Editing a minibinder against bacterial serine acetyltransferase

The target is bacterial serine acetyltransferase: MNSKFKYDYERMSGQKYRFGIKHVVNMLMRHHIRYMFWWRSYERKPTKWKRYILFRYSKKYGIEISPTAHIGEGIYLGHPYNITVGGGAVIGKHVNLHKGCTIGRENRGKREGIPKIGDFVWVGINATIVGNITIGNDVMICPNSFVNFDVPDHSIVLGNPGVVHQKSNATEGYL

The starting binder is: DEEEKVVEEAKKNLEQALEYLKKNGIFFGYDKYYLFDLAREILRVFIEEIDVSKKEFKKAMKEFKKEAKKILGL

Co-folded model of the target and the binder:
């Protein structure tokens, strides 16, 4: 069993990871938990069959997390529809990704590349984070924000284009 | 052996979860065929993690299909 999935499960279910009936019921009823189970299973041991299963989830729920992304333990997929994470993206531990958000590649210019996101980051509904940029630790990216620049630790980012506001414990009450 | 033990435990837990959902009604809005398909998907994931032989995989899936259909009244 992938140890990172244990923390993913606990964050998304609100329950301690314990193999048994409750765990299976959560798997049966919560598609974001199932998706991360398969994603972590593929991460540990890639096969064409697991890749096909992940593809079915992209078709049904719009969850498109590239198998080449690097994702720390304890990811939380909130309102889990239409979440996009591009290939090569780096995401730290204890990160929330919410409906409609995009961690995307920039193909041109100084910011060509894919984002690196730190630990304890909250990415709001429909937020867009693109390009070869770094998002620090303890960062809240507010809903509908557009971020194509570096964001330091302890920040709240609001708006399109995003505006950075420094704040200790920026994600308090949200992770 | 240990592989058979883990497969049997996974099957038992899935069967018990289906019994629980049956007993408590379809309060999640899912129909029997959908639950059947999801349960097979979940068992497949667990068995793939164990890396059992193709023969053992087929046996486990066949046995589970039979029991799950029975539980769900299919």
């Amino acid at each position: 069993m992938n140890s990172k999935f244990k923390y993913d499960y606990e964050r998304m279910s609100g329950q301690k990871y314990r193999f048994g009936i409750k765990h299976v019921v959560n798997m049966l009823m919560r598609h974001h938990i199932r998706y991360m189970f398969w994603w972590r299973s593929y991460e540990r041991k890639p096969t064409k069959w697991k890749r096909y299963i992940l593809f079915r989830y992209s078709k049904k729920y719009g969850i498109e997390i590239s198998p080449t992304a690097h994702i720390g333990e304890g990811i939380y997929l909130g309102h889990p529809y239409n979440i996009t994470v591009g290939g090569g993206a780096v995401i730290g531990k204890h990160v929330n990704l919410h409906k409609g958000c995009t961690i995307g590649r920039e193909n041109r210019g100084k910011r060509e590349g894919i984002p690196k996101i730190g630990d304890f980051v909250w990415v709001g509904i429909n937020a867009t984070i693109v390009g070869n940029i770094t998002i620090g630790n303890d960062v809240m990216i507010c809903p509908n924000s557009f971020v194509n620049f570096d964001v330091p630790d302890h920040s709240i980012v609001l708006g399109n284009p995003g505006v950075v506001h420094q704040k200790s414990n920026a994600t308090e009450g949200y992770l | 052996d240990e592989e058979e033990k883990v497969v049997e435990e996974a099957k038992k837990n899935l069967e018990q979860a289906l019994e629980y959902l049956k007993k408590n009604g379809i309060f999640f809005g899912y129909d029997k065929y959908y639950l059947f398909d999801l349960a097979r998907e979940i068992l497949r994931v667990f068995i793939e993690e164990i890396d059992v032989s193709k023969k053992e995989f087929k046996k486990a899936m066949k046995e589970f299909k039979k029991e799950a259909k029975k539980i769900l009244g299919l």

All structures and outcomes here are computed predictions, and none has been checked by experiment.

Ala17Asn gives a predicted decline in affinity from the starting design, our first incumbent. Ala17, in the binder's first helix, rests against target Val24. The variant has no reliable pose, so one can only infer that a larger, polar side chain suits this hydrophobic spot poorly.

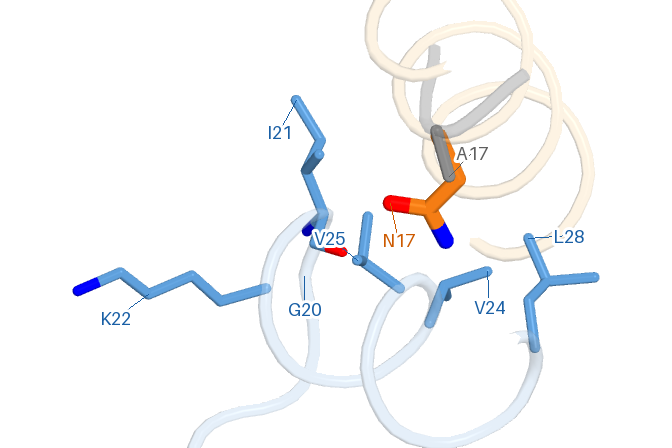
Ala17Asn laid onto the earlier pose near target Ile21, Val24 and Val25, with the old side chain gray, the new one orange and target residues blue. Dashes in these pictures mark polar contacts in a single prediction; the text goes by what most predictions agree on, which may be fewer bonds.

What Val45Gly does, in the model, is boost binding greatly, and it becomes the incumbent. Valine in the second helix presses against target Phe37 and Trp38, whereas glycine only grazes them. Binder Phe46 also gains target Met27, so removing bulk may let the helix settle closer.

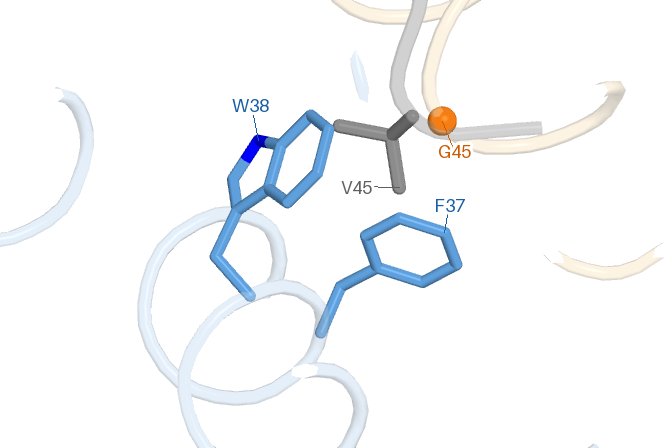
Val45Gly beside target Phe37 and Trp38.

The Tyr34Thr + Glu49Trp variant is expected to bind much less tightly than the incumbent. In the second helix, threonine loses the tyrosine's hydrogen bonds to target Lys60 and Tyr61. In the following loop, tryptophan spreads over more surface, including target Asn2 and Arg40, but gives up the salt bridge to target Arg44. Either edit could be responsible.

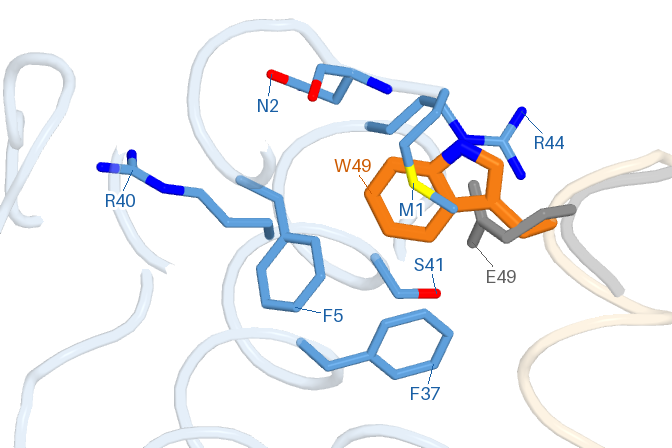
Glu49Trp among target Met1, Phe37, Ser41 and Arg44.

Applied to the incumbent, Ile42Leu is predicted to favor binding, and it is kept. Both side chains reach from the second helix to target Met27, Leu28 and Arg34. Elsewhere, binder Asn13 gains a hydrogen bond to the backbone of target Ile21, while binder Glu41 loses those to target Trp38 and Tyr57. Leucine, branching farther from the backbone, may simply fit better.

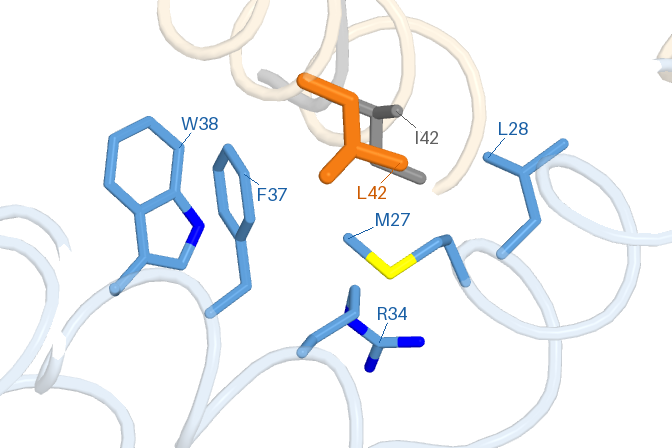
Ile42Leu near target Met27, Leu28 and Arg34.

With Leu42Met + Phe46Arg, the binder falls far short of the incumbent in the prediction. The pose shifts, and methionine trades target Leu28 and Arg34 for Phe19, Val24 and Phe37. Binder Phe46 lies among target Phe19, Val24, Met27 and Phe37, of which arginine keeps only Phe19. A charge in this oily patch is a plausible cause, though neither edit is isolated.

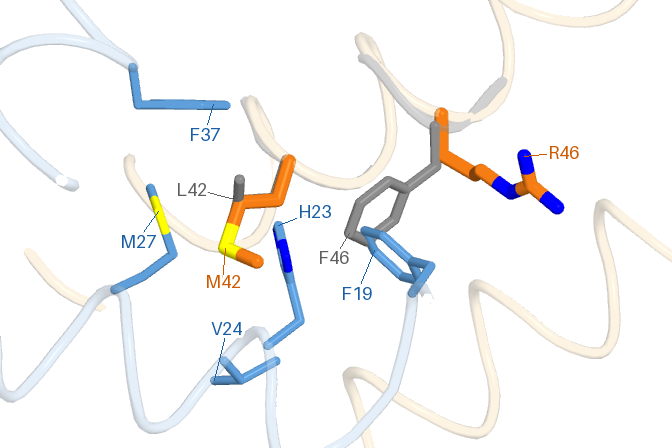
Leu42Met + Phe46Arg near target Phe19, Met27 and Phe37, with the old binder laid onto the new pose.

It seems from the model that Glu49Phe binds about as strongly as the incumbent, which stays. The glutamate's hydrogen bonds to target Met1 and Ser41 and its salt bridge to target Arg44 give way to packing against the same residues. That salt bridge therefore looks replaceable.

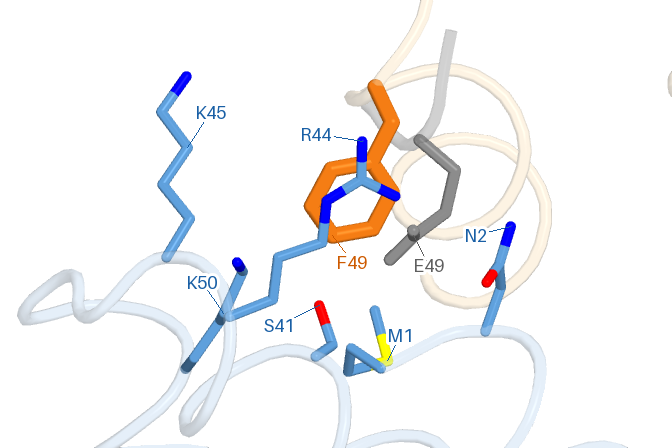
Glu49Phe beside target Met1, Ser41 and Arg44.

For Leu42Asn, predicted affinity drops far below the incumbent's. Asparagine still meets target Met27 and Leu28 but loses Arg34, and binder Phe46 comes off target Met27. A small amide probably fills this largely nonpolar site poorly and pays for shedding its water.

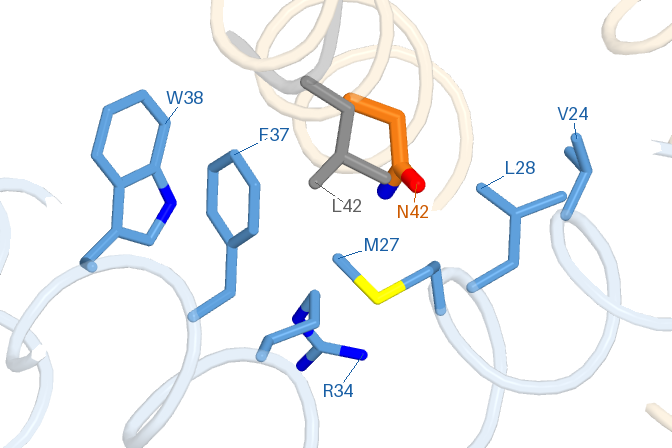
Leu42Asn near target Met27, Leu28 and Arg34.

What Ala17Trp does, basically, is sharply reduce predicted binding. The ring lies on target Leu28 and Met29 instead of Val24, while binder Asn13 leaves target Phe19 and Gly20 and binder Gln16 leaves target Ile21. Together with the asparagine result, this suggests the helix needs a small residue here to sit properly.

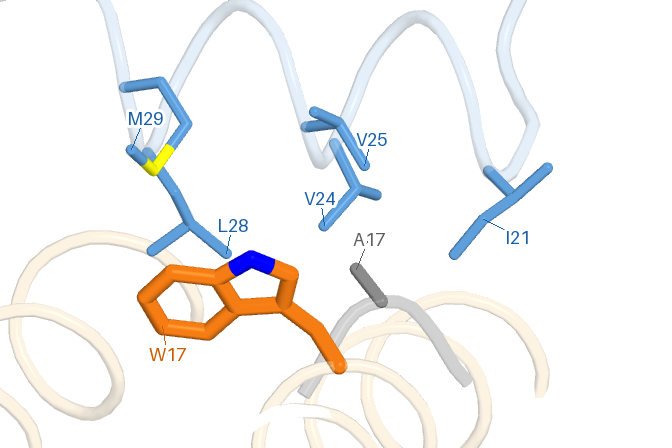
Ala17Trp near target Val24, Leu28 and Met29.

The Leu14Phe + Glu15Val variant should, by the model, bind more tightly than the incumbent, and both first-helix edits carry forward. Phenylalanine keeps the leucine's contact with target Val24 and adds Phe19, while binder Leu42 gains target Phe37 and Trp38. Position 15 has no lasting target contact before or after. Aromatic packing is a reasonable explanation, but the valine could contribute indirectly.

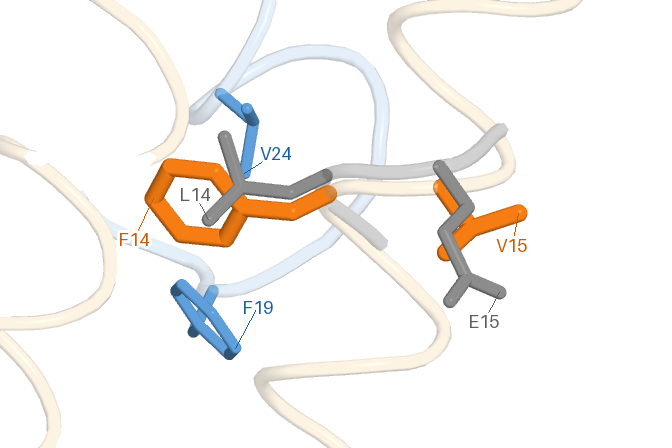
Leu14Phe + Glu15Val with target Phe19 and Val24.

Applied to the incumbent, Glu48Asp is computed to be neutral for binding and is not kept. Late in the second helix, glutamate leans on target Trp49, whereas the shorter aspartate pairs with target Lys50. The exchange appears to be even.

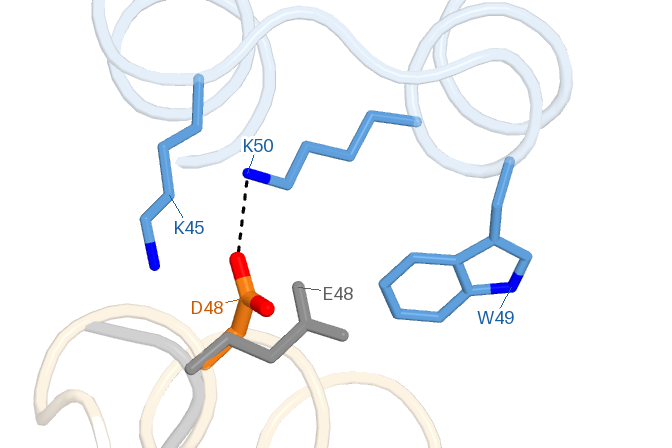
Glu48Asp near target Trp49 and Lys50.

With Leu21Met, the modelled binder performs like the incumbent, so leucine stays. This first-helix side chain moves from target Leu28 and Met29 to Val25, which binder Tyr20 stops touching. Either hydrophobic residue seems able to find a partner here.

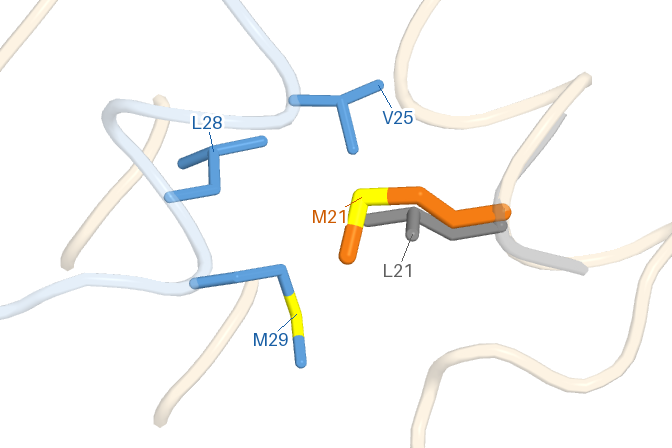
Leu21Met near target Val25, Leu28 and Met29.

Ile26Leu + Leu42Tyr appears to bind about as strongly as the incumbent in the prediction, and neither edit is kept. Position 26, in the loop between the helices, loses target Met29. Tyrosine keeps target Met27 and Phe37 and gives up Leu28, Arg34 and Trp38, but hydrogen-bonds to target His23. A polar group may be tolerable at 42 when it has a partner and a ring to do the packing.

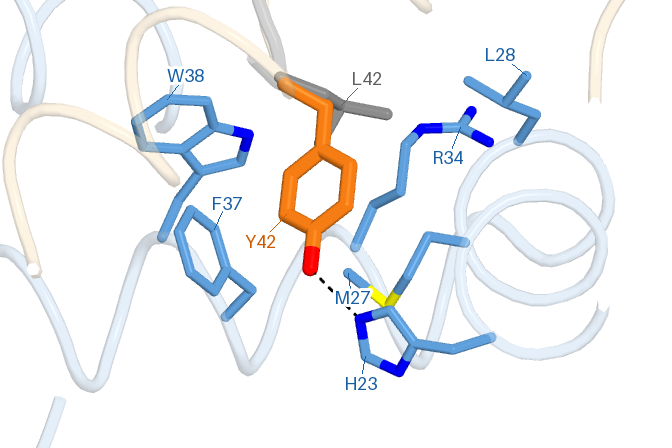
Leu42Tyr near target His23, Met27 and Phe37.

For Ile26Met, predicted affinity matches the incumbent's, and isoleucine stays. Methionine only brushes target Met29, where isoleucine packs against it, so this loop contact probably contributes little.

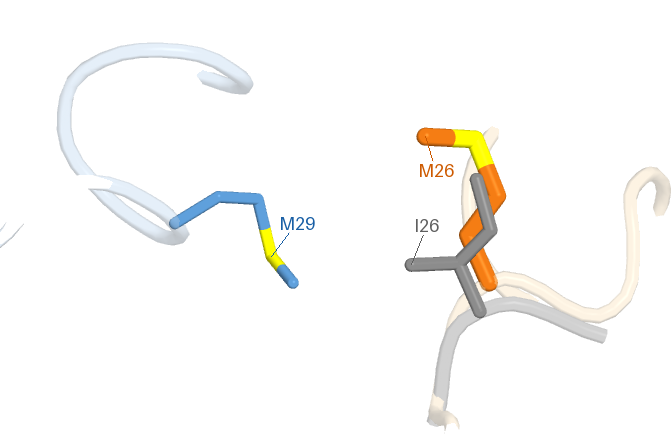
Ile26Met beside target Met29.

What Asp37Arg does is leave predicted binding as it was, so it is dropped. The second-helix aspartate has no lasting target contact, whereas arginine lies against the like-charged target Arg56. Binder Tyr34 also loses its hydrogen bond to target Lys60. The contacts don't explain why this comes at no apparent cost.

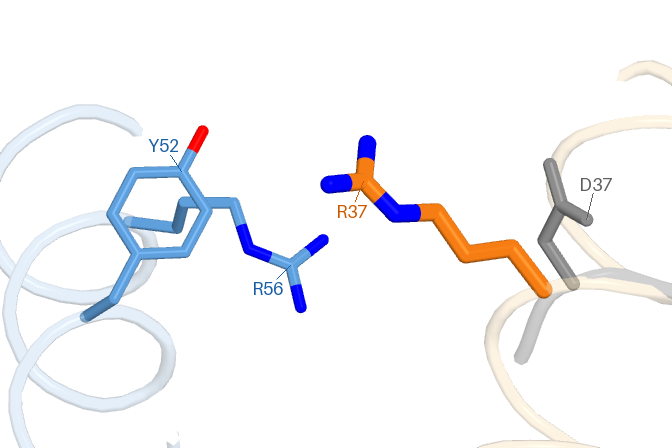
Asp37Arg near target Tyr52 and Arg56.

The Leu42Ile variant is expected to bind less tightly than the incumbent. Going back to isoleucine retains target Met27 and Arg34 but loses Leu28, Phe37 and Trp38. This echoes the earlier swap and suggests that shape matters even between isomers.

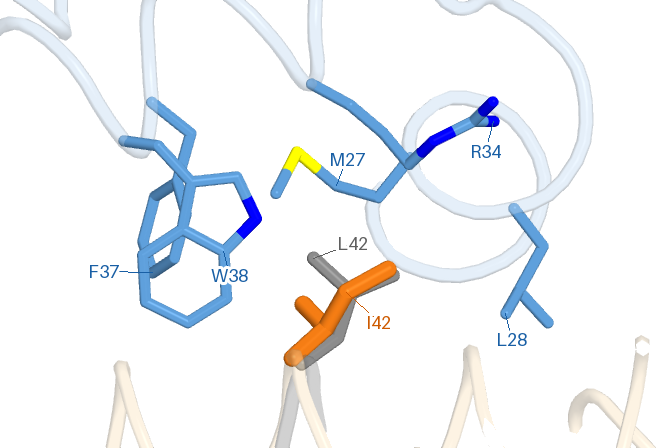
Leu42Ile among target Met27, Leu28, Arg34, Phe37 and Trp38.

Applied together, Leu35Trp + Glu41Asp are predicted to be neutral, and the incumbent stands. In the second helix, tryptophan turns a glancing contact with target Leu28 into packing on Leu28 and Met29. Aspartate loses the glutamate's salt bridge to target Arg56 and its packing on target Trp38 and Ile53. A gain may offset a loss, or both may matter little.

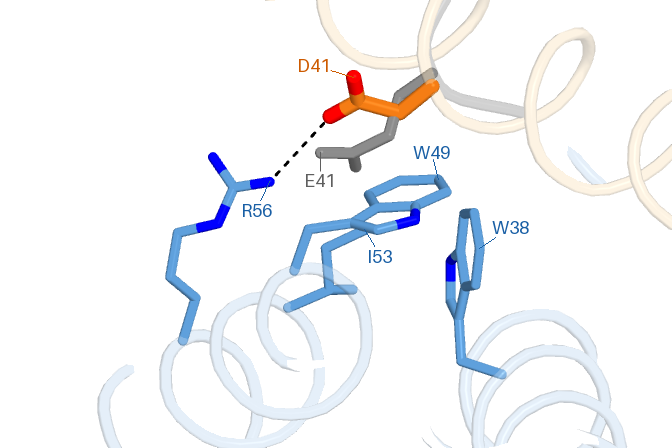
Glu41Asp near target Trp38, Ile53 and Arg56.

With Tyr34Glu + Phe46Tyr, the binder is predicted to outperform the incumbent and replaces it. Glutamate turns the hydrogen bond with target Lys60 into a salt bridge. Tyrosine at 46 loses target Met1 but keeps the ring against Phe19 and Phe37, and its hydroxyl adds a hydrogen bond to target His23. Both changes make chemical sense, and the credit cannot be divided.

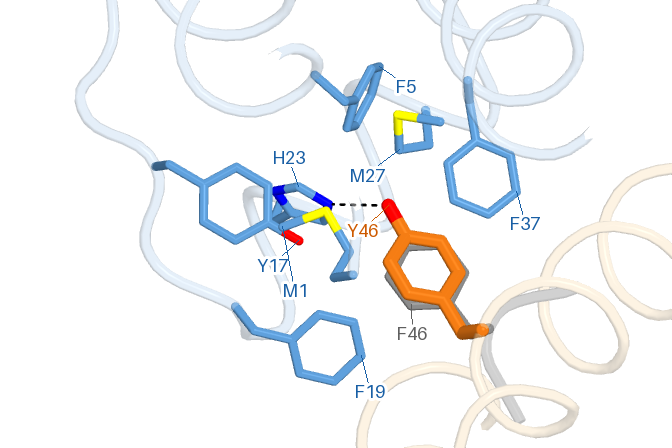
Phe46Tyr near target Phe19, His23 and Phe37.

It seems from the prediction that Gly45Ile binds less strongly than the incumbent, so glycine stays. Isoleucine packs against target Phe37, Trp38 and Trp49, which glycine hardly reaches. As with valine, the added contact probably amounts to crowding that holds the helix away.

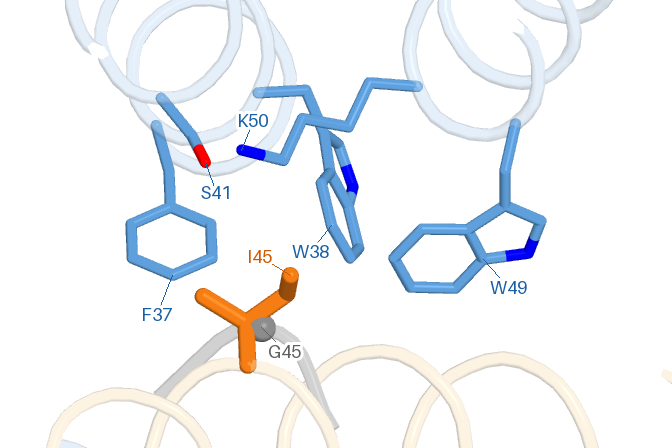
Gly45Ile beside target Phe37, Trp38 and Trp49.

The best design overall carries Leu14Phe + Glu15Val + Tyr34Glu + Ile42Leu + Val45Gly + Phe46Tyr. It is predicted to bind far better than the start, with a confidently modelled interface.

Its sequence is: DEEEKVVEEAKKNFVQALEYLKKNGIFFGYDKYELFDLARELLRGYIEEIDVSKKEFKKAMKEFKKEAKKILGL

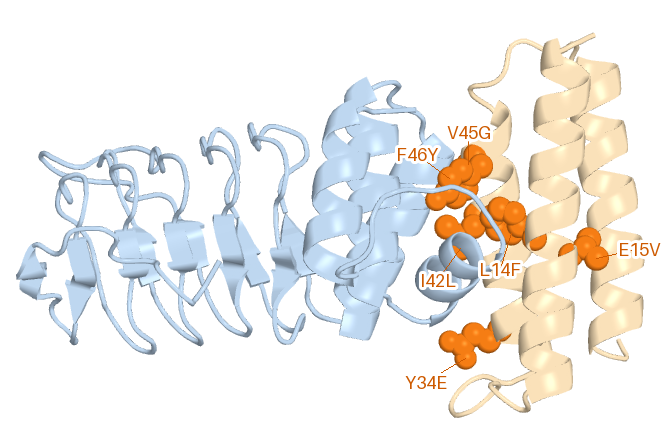
The final complex, with the target pale blue, the binder pale orange and side chains that differ from the start as orange spheres.

The predictions favor two helices fitted closely against the target's hydrophobic surface. Binder position 42 does well with leucine against target Met27, Leu28, Phe37 and Trp38, with tyrosine a possible alternative. Aromatic rings at binder positions 14 and 46 cover target Phe19, with Tyr46 also bonding to target His23, though each arrived alongside another edit. Small residues matter too: alanine at 17 facing target Val24, and glycine at 45 facing target Phe37 and Trp38.

Around that core, binder glutamates 34, 41, 48 and 49 pair with target Lys60, Arg56, Lys50 and Arg44, respectively, although none is shown to be essential. Binder positions 21, 26, 37, 48 and 49 each accept a substitution with little predicted change. The predictions disfavor larger side chains at 17, branched ones at 45, asparagine or isoleucine at 42, and probably arginine at 46.